Q: The target is a MarR family DNA-binding transcriptional regulator from Cohnella.

Target sequence: MDLNDGAIGYLLSRAYFLHKKKATQLLEAFGITPEQYGILHQLNKQEGITQKALAELHGKDQTSIGKTLERLENKKLVIRKTDQVDRRAILLYLSSEGKALYEETFPVMQGLNGDLVDRITPEGNDQLTALLRKLNQALNS

Starting binder: QPTVPASDVADELLEDVRMLADPWVGSPPPERERYAELLAEVLGISVDEARAVFEEYERLVRRYRRRAQ

Backbone model:
């Protein structure tokens, strides 16, 4: 019986996309996608980084991040500035509009997280989180 | 009220297809059906339509690899 023929891989994919579907539904009213929210969240944590650094932090290639950044720039939510130390470097920042939108959407996304924690319990969430960190570390080695 | 631009939605959906198609191609038939069901749910389309999307993706990837050789 092939009870483990990619079961963890499928379960990870399923959880990712079901979560993304819920996030998409919640963010629709704010005019952004979950990928766009992720960039706003990351830049809120650490502004003044290059597109390459952002791609590395998200585990995505630069072309994919570049498309998302272009959309956010067109919406005037992200801005680019020349680095004052290395003038050939372009650094990414949230605009005032991007910060405001992040502040509106963050509680909505925290609410989604809280709902998921309630469904699996706080103890289950701690166990799952620890196992996912172990898995990520093993896959990166 | 703000809405998500259609081009943003299209970009996200194409990335979703790509991310699910790779494990679909690499999976045996029972697991392939699970991925088709998931794509159908993600896109809001029938399972038959999702399967067709994956089959077209596989066909295009095979053509690309032949041209690269």
């Amino acid at each position: 019986m092939d009870l483990n023929d990619g079961a963890i891989g499928y379960l990870l994919s399923r959880a990712y996309f079901l979560h993304k579907k819920k996030a998409t539904q919640l963010l629709e009213a704010f005019g952004i996608t979950p990928e766009q929210y992720g960039i706003l969240h990351q830049l809120n944590k650490q502004e003044g980084i290059t597109q390459k650094a952002l791609a590395e932090l998200h585990g995505k290639d630069q072309t994919s991040i570049g498309k998302t950044l272009e959309r956010l720039e067109n919406k005037k939510l992200v801005i680019r500035k020349t680095d004052q130390v290395d003038r050939r470097a372009i650094l990414l920042y949230l605009s005032s509009e991007g910060k405001a939108l992040y502040e509106e959407t963050f509680p909505v996304m925290q609410g989604l997280n809280g709902d998921l924690v309630d469904r699996i319990t706080p103890e289950g969430n701690d166990q799952l989180t620890a196992l996912l960190r172990k898995l990520n570390q093993a896959l990166n080695s | 009220q703000p809405t998500v631009p259609a081009s943003d939605v299209a970009d996200e959906l194409l990335e979703d297809v790509r991310m699910l198609a790779d494990p679909w191609v690499g999976s045996p038939p029972p697991e392939r059906e699970r991925y088709a069901e998931l794509l159908a749910e993600v896109l809001g389309i029938s399972v038959d339509e999702a399967r067709a999307v994956f089959e077209e993706y596989e066909r295009l990837v095979r053509r690309y690899r032949r041209r690269a050789q």

A: All structures and outcomes here are a model's predictions, plausible but untested by experiment.

Q: The first trial changes Glu12 to Ser and Asp16 to Thr in the binder's first helix. Both form salt bridges with target Lys20, and Glu12 also hydrogen-bonds to target Thr33. What happens?

A: The design ranks far lower, and the model cannot place it reliably. Removing both acids probably leaves Lys20 without a charged partner. The starting design remains the parent, the best so far, on which each trial builds.

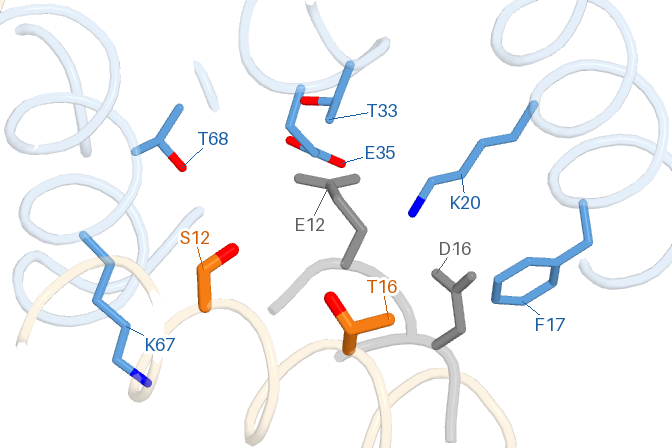
Glu12 to Ser and Asp16 to Thr near target Lys20, overlaid on the parent's pose, with old side chains gray, new ones orange and target residues blue. The close-ups each come from a single predicted structure, whose polar contacts are dashed; the description keeps to bonds found in a majority of the models.

Q: What about Asp8 to Tyr and Arg34 to Ile? Asp8 pairs with target Arg71 and Lys75, while Arg34, in the second helix, rests against target Tyr10.

A: The modelled interface deteriorates sharply, leaving no dependable placement. Tyrosine cannot form those salt bridges, though either substitution could be responsible.

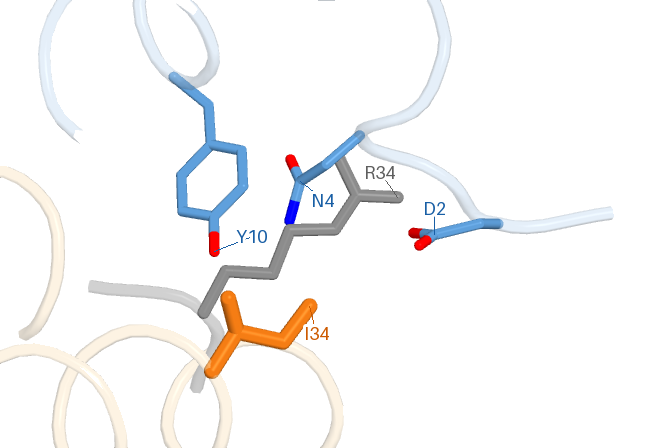
Arg34 to Ile near target Tyr10.

Q: Next come Leu38 to Ala and Glu41 to Asp. Leu38 lies against target Ser13, Arg14 and Phe17, and Glu41 pairs with that arginine.

A: This ranks far lower, with its docking uncertain. Both side chains shorten, so the second helix may lose its reach.

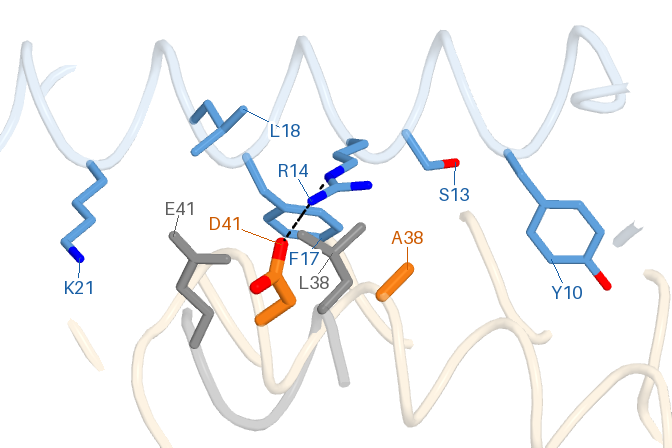
Leu38 to Ala and Glu41 to Asp near target Arg14 and Phe17.

Q: And Ser7 to Glu with Val9 to Arg, in the first helix? Ser7 hydrogen-bonds to target Arg71; Val9 has no consistent contact.

A: The modelled interface improves, and this becomes the parent. Glu7 forms a salt bridge with Arg71, and Arg9 another with target Glu28. Complementary charges likely outweigh the lost contact between binder Pro5 and target Lys75.

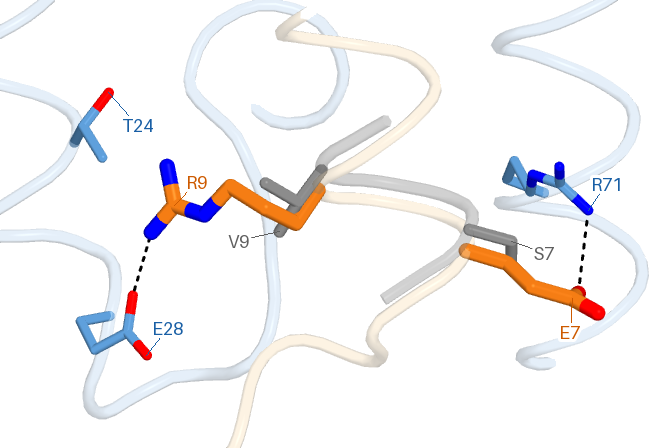
Ser7 to Glu and Val9 to Arg with target Arg71 and Glu28.

Q: How do Leu20 to Met and Glu31 to Leu fare? Leu20 touches target Phe17, while Glu31 has no regular partner.

A: They rank higher and are both carried forward. Met20 keeps the Phe17 contact, and Leu31 settles against target Tyr10. Replacing an acid near target Asp5 with a nonpolar group plausibly helps, although its effect is not isolated.

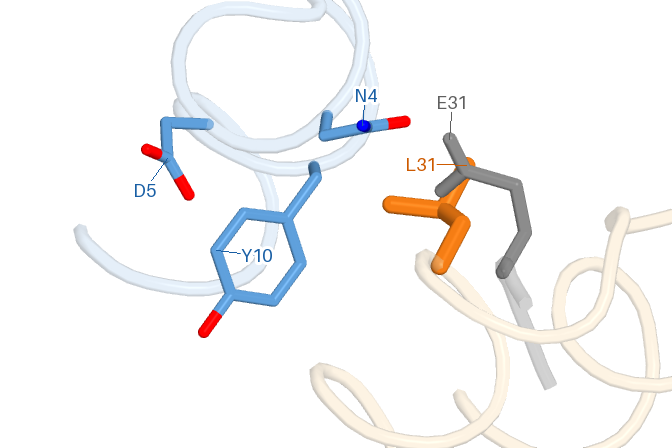
Glu31 to Leu near target Asp5 and Tyr10.

Q: Consider Asp11 to Trp, Met19 to Leu, Pro30 to Thr and Tyr35 to Val. On the target, Asp11 pairs with Arg71, Met19 touches Tyr16 and Phe17, Pro30 grazes Asn4, and Tyr35 meets Tyr10.

A: The ranking falls steeply. Trp11 leans on target Lys67 without the salt bridge, Leu19 loses Tyr16, and both Val35 and binder Leu31 lose Tyr10. Reduced coverage of the aromatic rings may contribute.

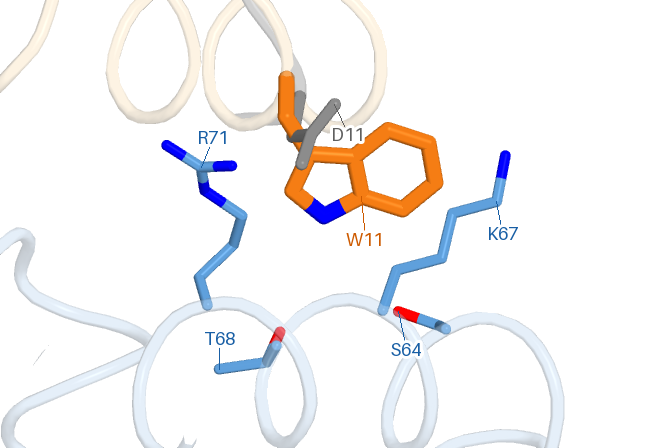
Asp11 to Trp near target Lys67 and Arg71.

Q: What of Asp16 to Glu and Leu38 to Val? Asp16 contacts target Phe17 and Lys20; Leu38 spans target Tyr10, Ser13, Arg14 and Phe17.

A: The modelled interface deteriorates badly. Glu16 retains its salt bridge, but Val38 no longer reaches Ser13 or Phe17, and binder Arg9 loses target Glu28. As with alanine, the shorter side chain at 38 is a suspect.

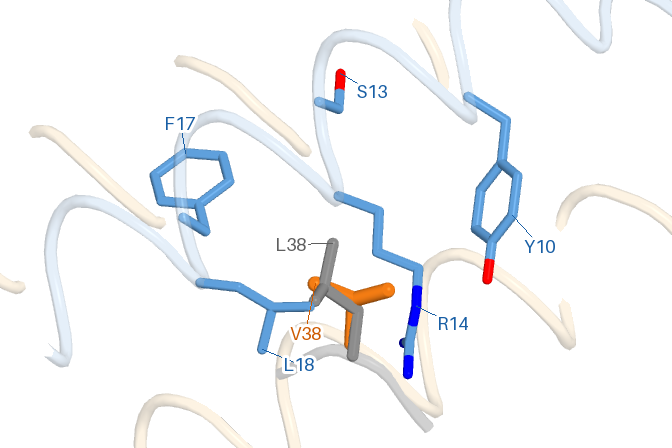
Leu38 to Val near target Ser13 and Phe17.

Q: Take Asp11 to Ser, Glu15 to Gln, Asp16 to Asn and Tyr35 to His. The old residues respectively pair with target Arg71, brush Ser64, pair with Lys20 and touch Tyr10.

A: The ranking is essentially unchanged, and the parent stays. The binder docks differently, however: positions 11, 15 and 16 disengage, while His35 meets target Glu104, Pro107 and Val108. Those acids may help select the original site.

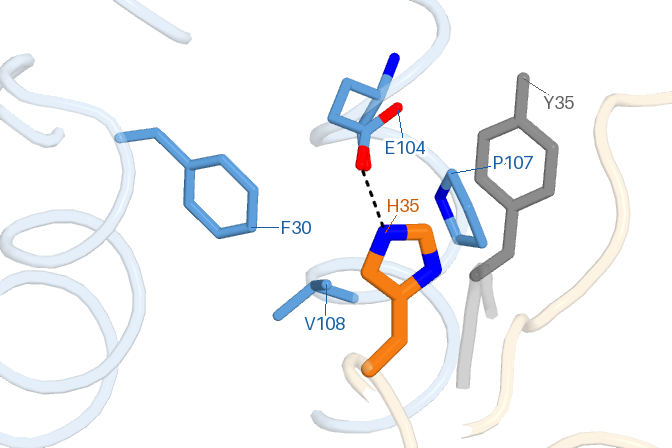
Tyr35 to His near target Glu104, Pro107 and Val108, with the old binder overlaid on the new pose.

Q: Suppose Glu7 goes to Val, Asp8 to Trp, Arg9 to His and Glu12 to Arg? Their target partners include Arg71 for the first two, then Glu28 and Lys20.

A: That ranks far lower, with no trustworthy arrangement. Much of the first helix's charge pairing is removed, and Arg12 would probably repel Lys20.

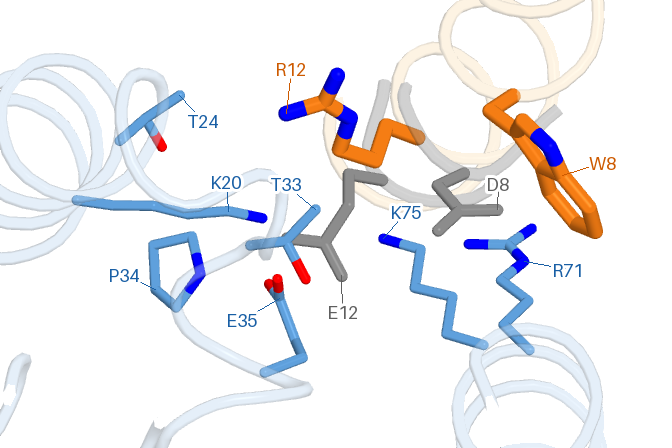
Asp8 to Trp and Glu12 to Arg near target Arg71, Lys75 and Lys20.

Q: What follows from Leu31 to Thr and Ile45 to Asp? Leu31 touches target Tyr10; Ile45, in a loop, makes no lasting target contact.

A: The modelled interface deteriorates greatly, and the docking becomes unclear. Threonine offers Tyr10 less nonpolar surface, but Asp45 might instead disturb the binder's own fold.

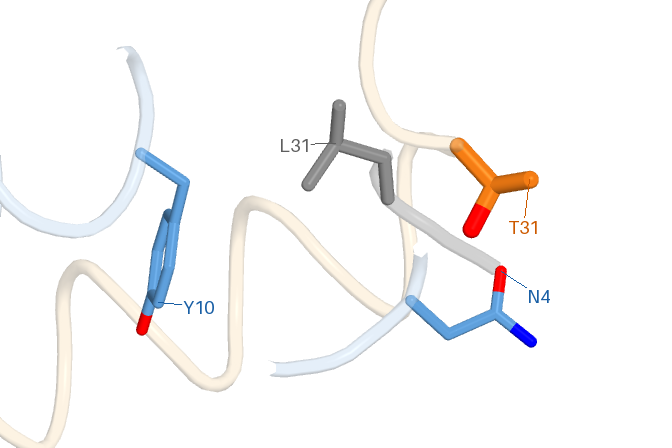
Leu31 to Thr near target Tyr10, overlaid on the parent's pose.

Q: And Pro5 to Ile with Glu12 to Gln? Pro5, in the opening loop, skims target Gly31 and Lys75. Glu12 contacts target Lys20, Thr33 and Glu35.

A: The pair ranks lower. Ile5 makes no stable contact, while Gln12 touches Lys20 and hydrogen-bonds to target Thr24. Binder Leu38 also loses target Ser13 and Phe17. Giving up the salt bridge without a replacement may matter.

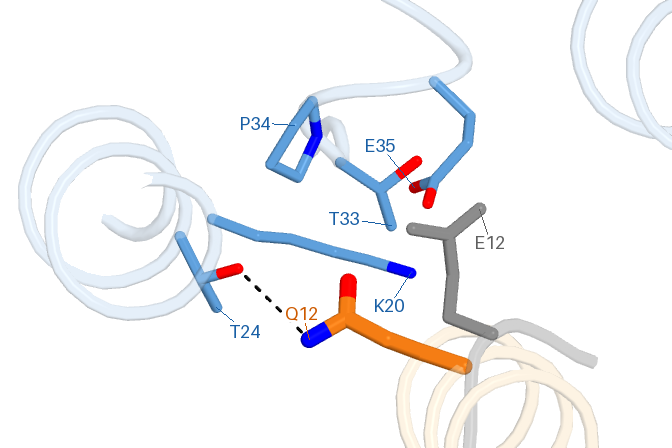
Glu12 to Gln near target Lys20 and Thr24.

Q: How about Pro5 to Ala and Met20 to Lys? Pro5 has only those glancing contacts, and Met20 lies against target Phe17.

A: The design ranks far lower and cannot be positioned with certainty. Lysine likely suits that nonpolar spot poorly, though losing proline could also count.

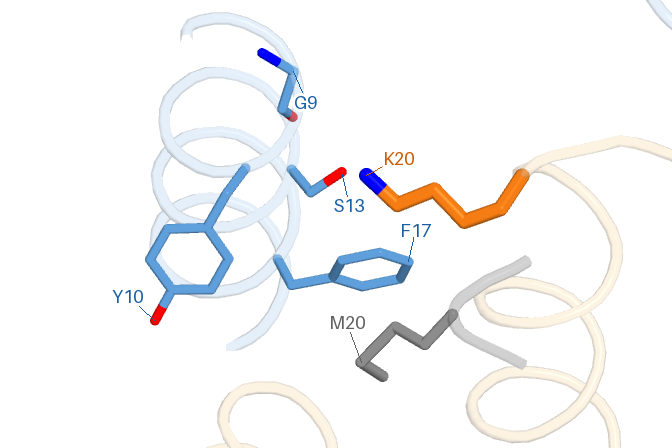
Met20 to Lys near target Phe17, overlaid on the parent's pose.

Q: Glu12 to Ser and Asp16 to Thr return, with Met19 to Glu and Pro28 to Asp. The acids pair with target Lys20, Met19 touches target Tyr16 and Phe17, and loop residue Pro28 has no partner.

A: The modelled interface improves, giving a new parent. Ser12 hydrogen-bonds to target Glu35, where Glu12 faced a like charge, and Thr16 hydrogen-bonds to Lys20. Glu19, though itself near Glu35, keeps both aromatic contacts, hydrogen-bonds to Tyr16 and forms salt bridges with target Lys20 and Lys60. Asp28 stays uninvolved. Glu19 may supply the charge missing in the first trial, although the parent has also changed since then.

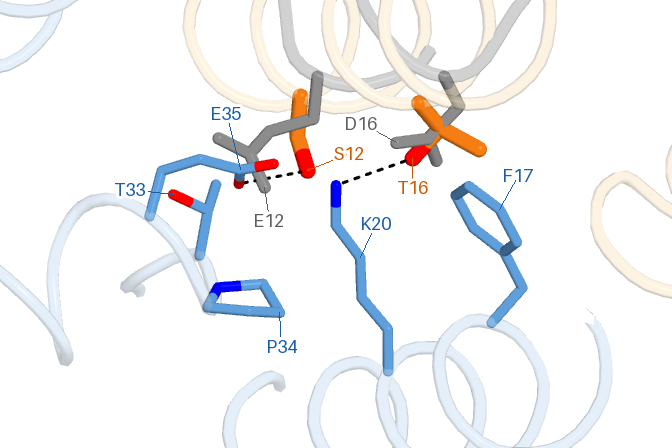
Glu12 to Ser and Asp16 to Thr near target Lys20 and Glu35.

Q: Now take Glu7 to Thr, Asp8 to Asn, Ser12 to Gln and Glu19 to Asp. On the target, the first two pair with Arg71, Ser12 bonds to Glu35, and Glu19 links Lys20 and Lys60.

A: The ranking drops heavily, with no convincing placement. Arg71 loses acidic partners, and aspartate may be too short to reach both lysines.

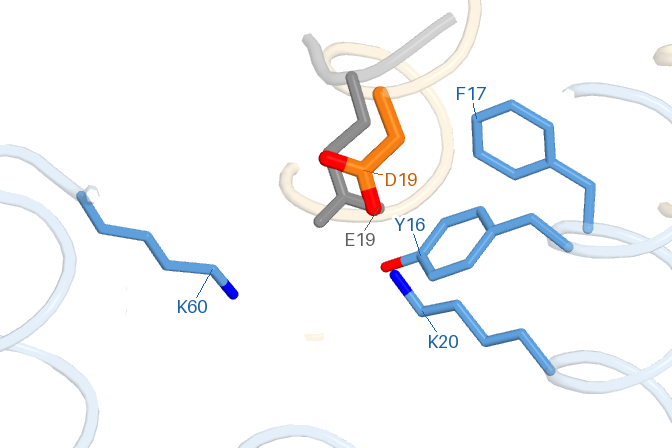
Glu19 to Asp near target Lys20 and Lys60, overlaid on the parent's pose.

Q: What about Val4 to Gln, Ser12 to Tyr, Glu19 to Trp and Glu41 to Val? Val4 nestles against target Glu28, Gly31 and Ile32, Ser12 against Thr33 and Glu35, and the glutamates pair with the target's lysines and Arg14.

A: The modelled interface deteriorates severely, and its geometry is unresolved. Bulky rings may crowd the first helix, while both glutamates' salt bridges are forfeited.

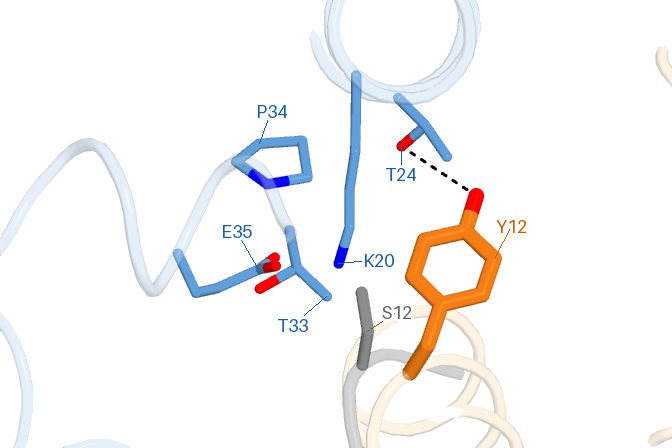
Ser12 to Tyr near target Thr33 and Glu35.

Q: And Thr16 to Ile, Glu19 to Gln, Arg34 to Glu and Tyr35 to Glu? The first two engage target Phe17 and Lys20; the others touch target Tyr10, with Tyr35 also hydrogen-bonding to Ser13.

A: This ranks far lower, again without reliable docking. Lys20 loses its charged partner, and acids probably suit the surroundings of Tyr10 poorly.

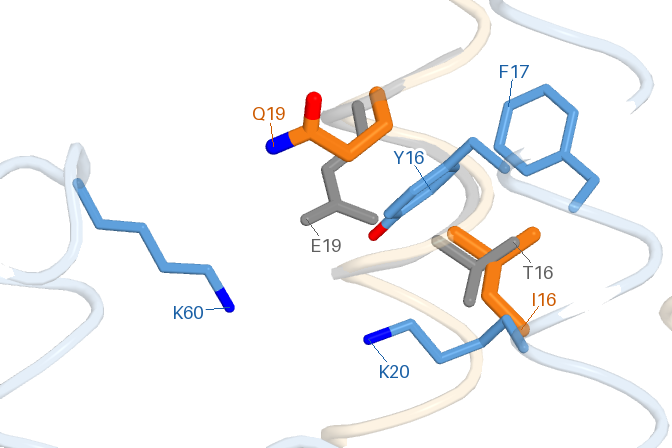
Thr16 to Ile and Glu19 to Gln near target Phe17 and Lys20.

Q: Which design is best overall?

A: The thirteenth trial's design, which ranks far higher than the start and has a confidently predicted interface. It carries Glu7, Arg9, Ser12, Thr16, Glu19, Met20, Asp28 and Leu31.

Final binder: QPTVPAEDRADSLLETVREMADPWVGSDPPLRERYAELLAEVLGISVDEARAVFEEYERLVRRYRRRAQ

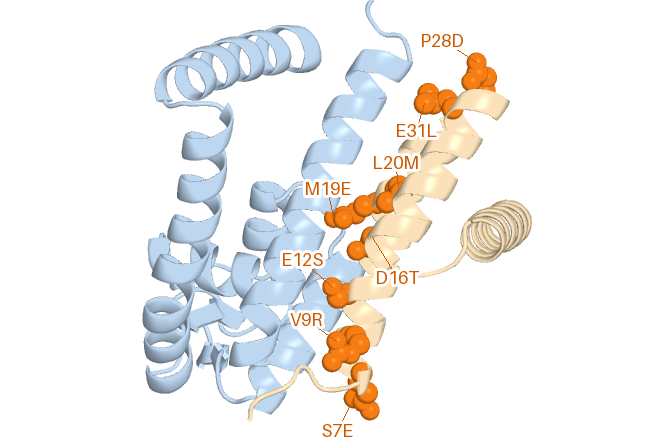
The final complex, with the target pale blue, the binder pale orange and side chains that differ from the start as orange spheres.

Q: What does this target want from a binder?

A: The predictions favor acids at binder positions 7, 8 and 11 facing target Arg71, arginine at 9 for Glu28, and glutamate at 41 for Arg14. Target Lys20 appears to need an acidic partner, with Glu19 alongside small, polar Ser12 and Thr16 the best combination tried. Nonpolar contact comes from binder Met20 and Val42 on target Phe17, Leu31 and Tyr35 on Tyr10, Leu38 along that same target helix, and Val4 beside Ile32.

The predictions disfavor shortening Leu38, placing lysine at 20, putting bulky rings at 8, 11, 12 or 19, and removing acids without replacing their pairing. Because substitutions always come in groups, these preferences for individual positions remain inferences.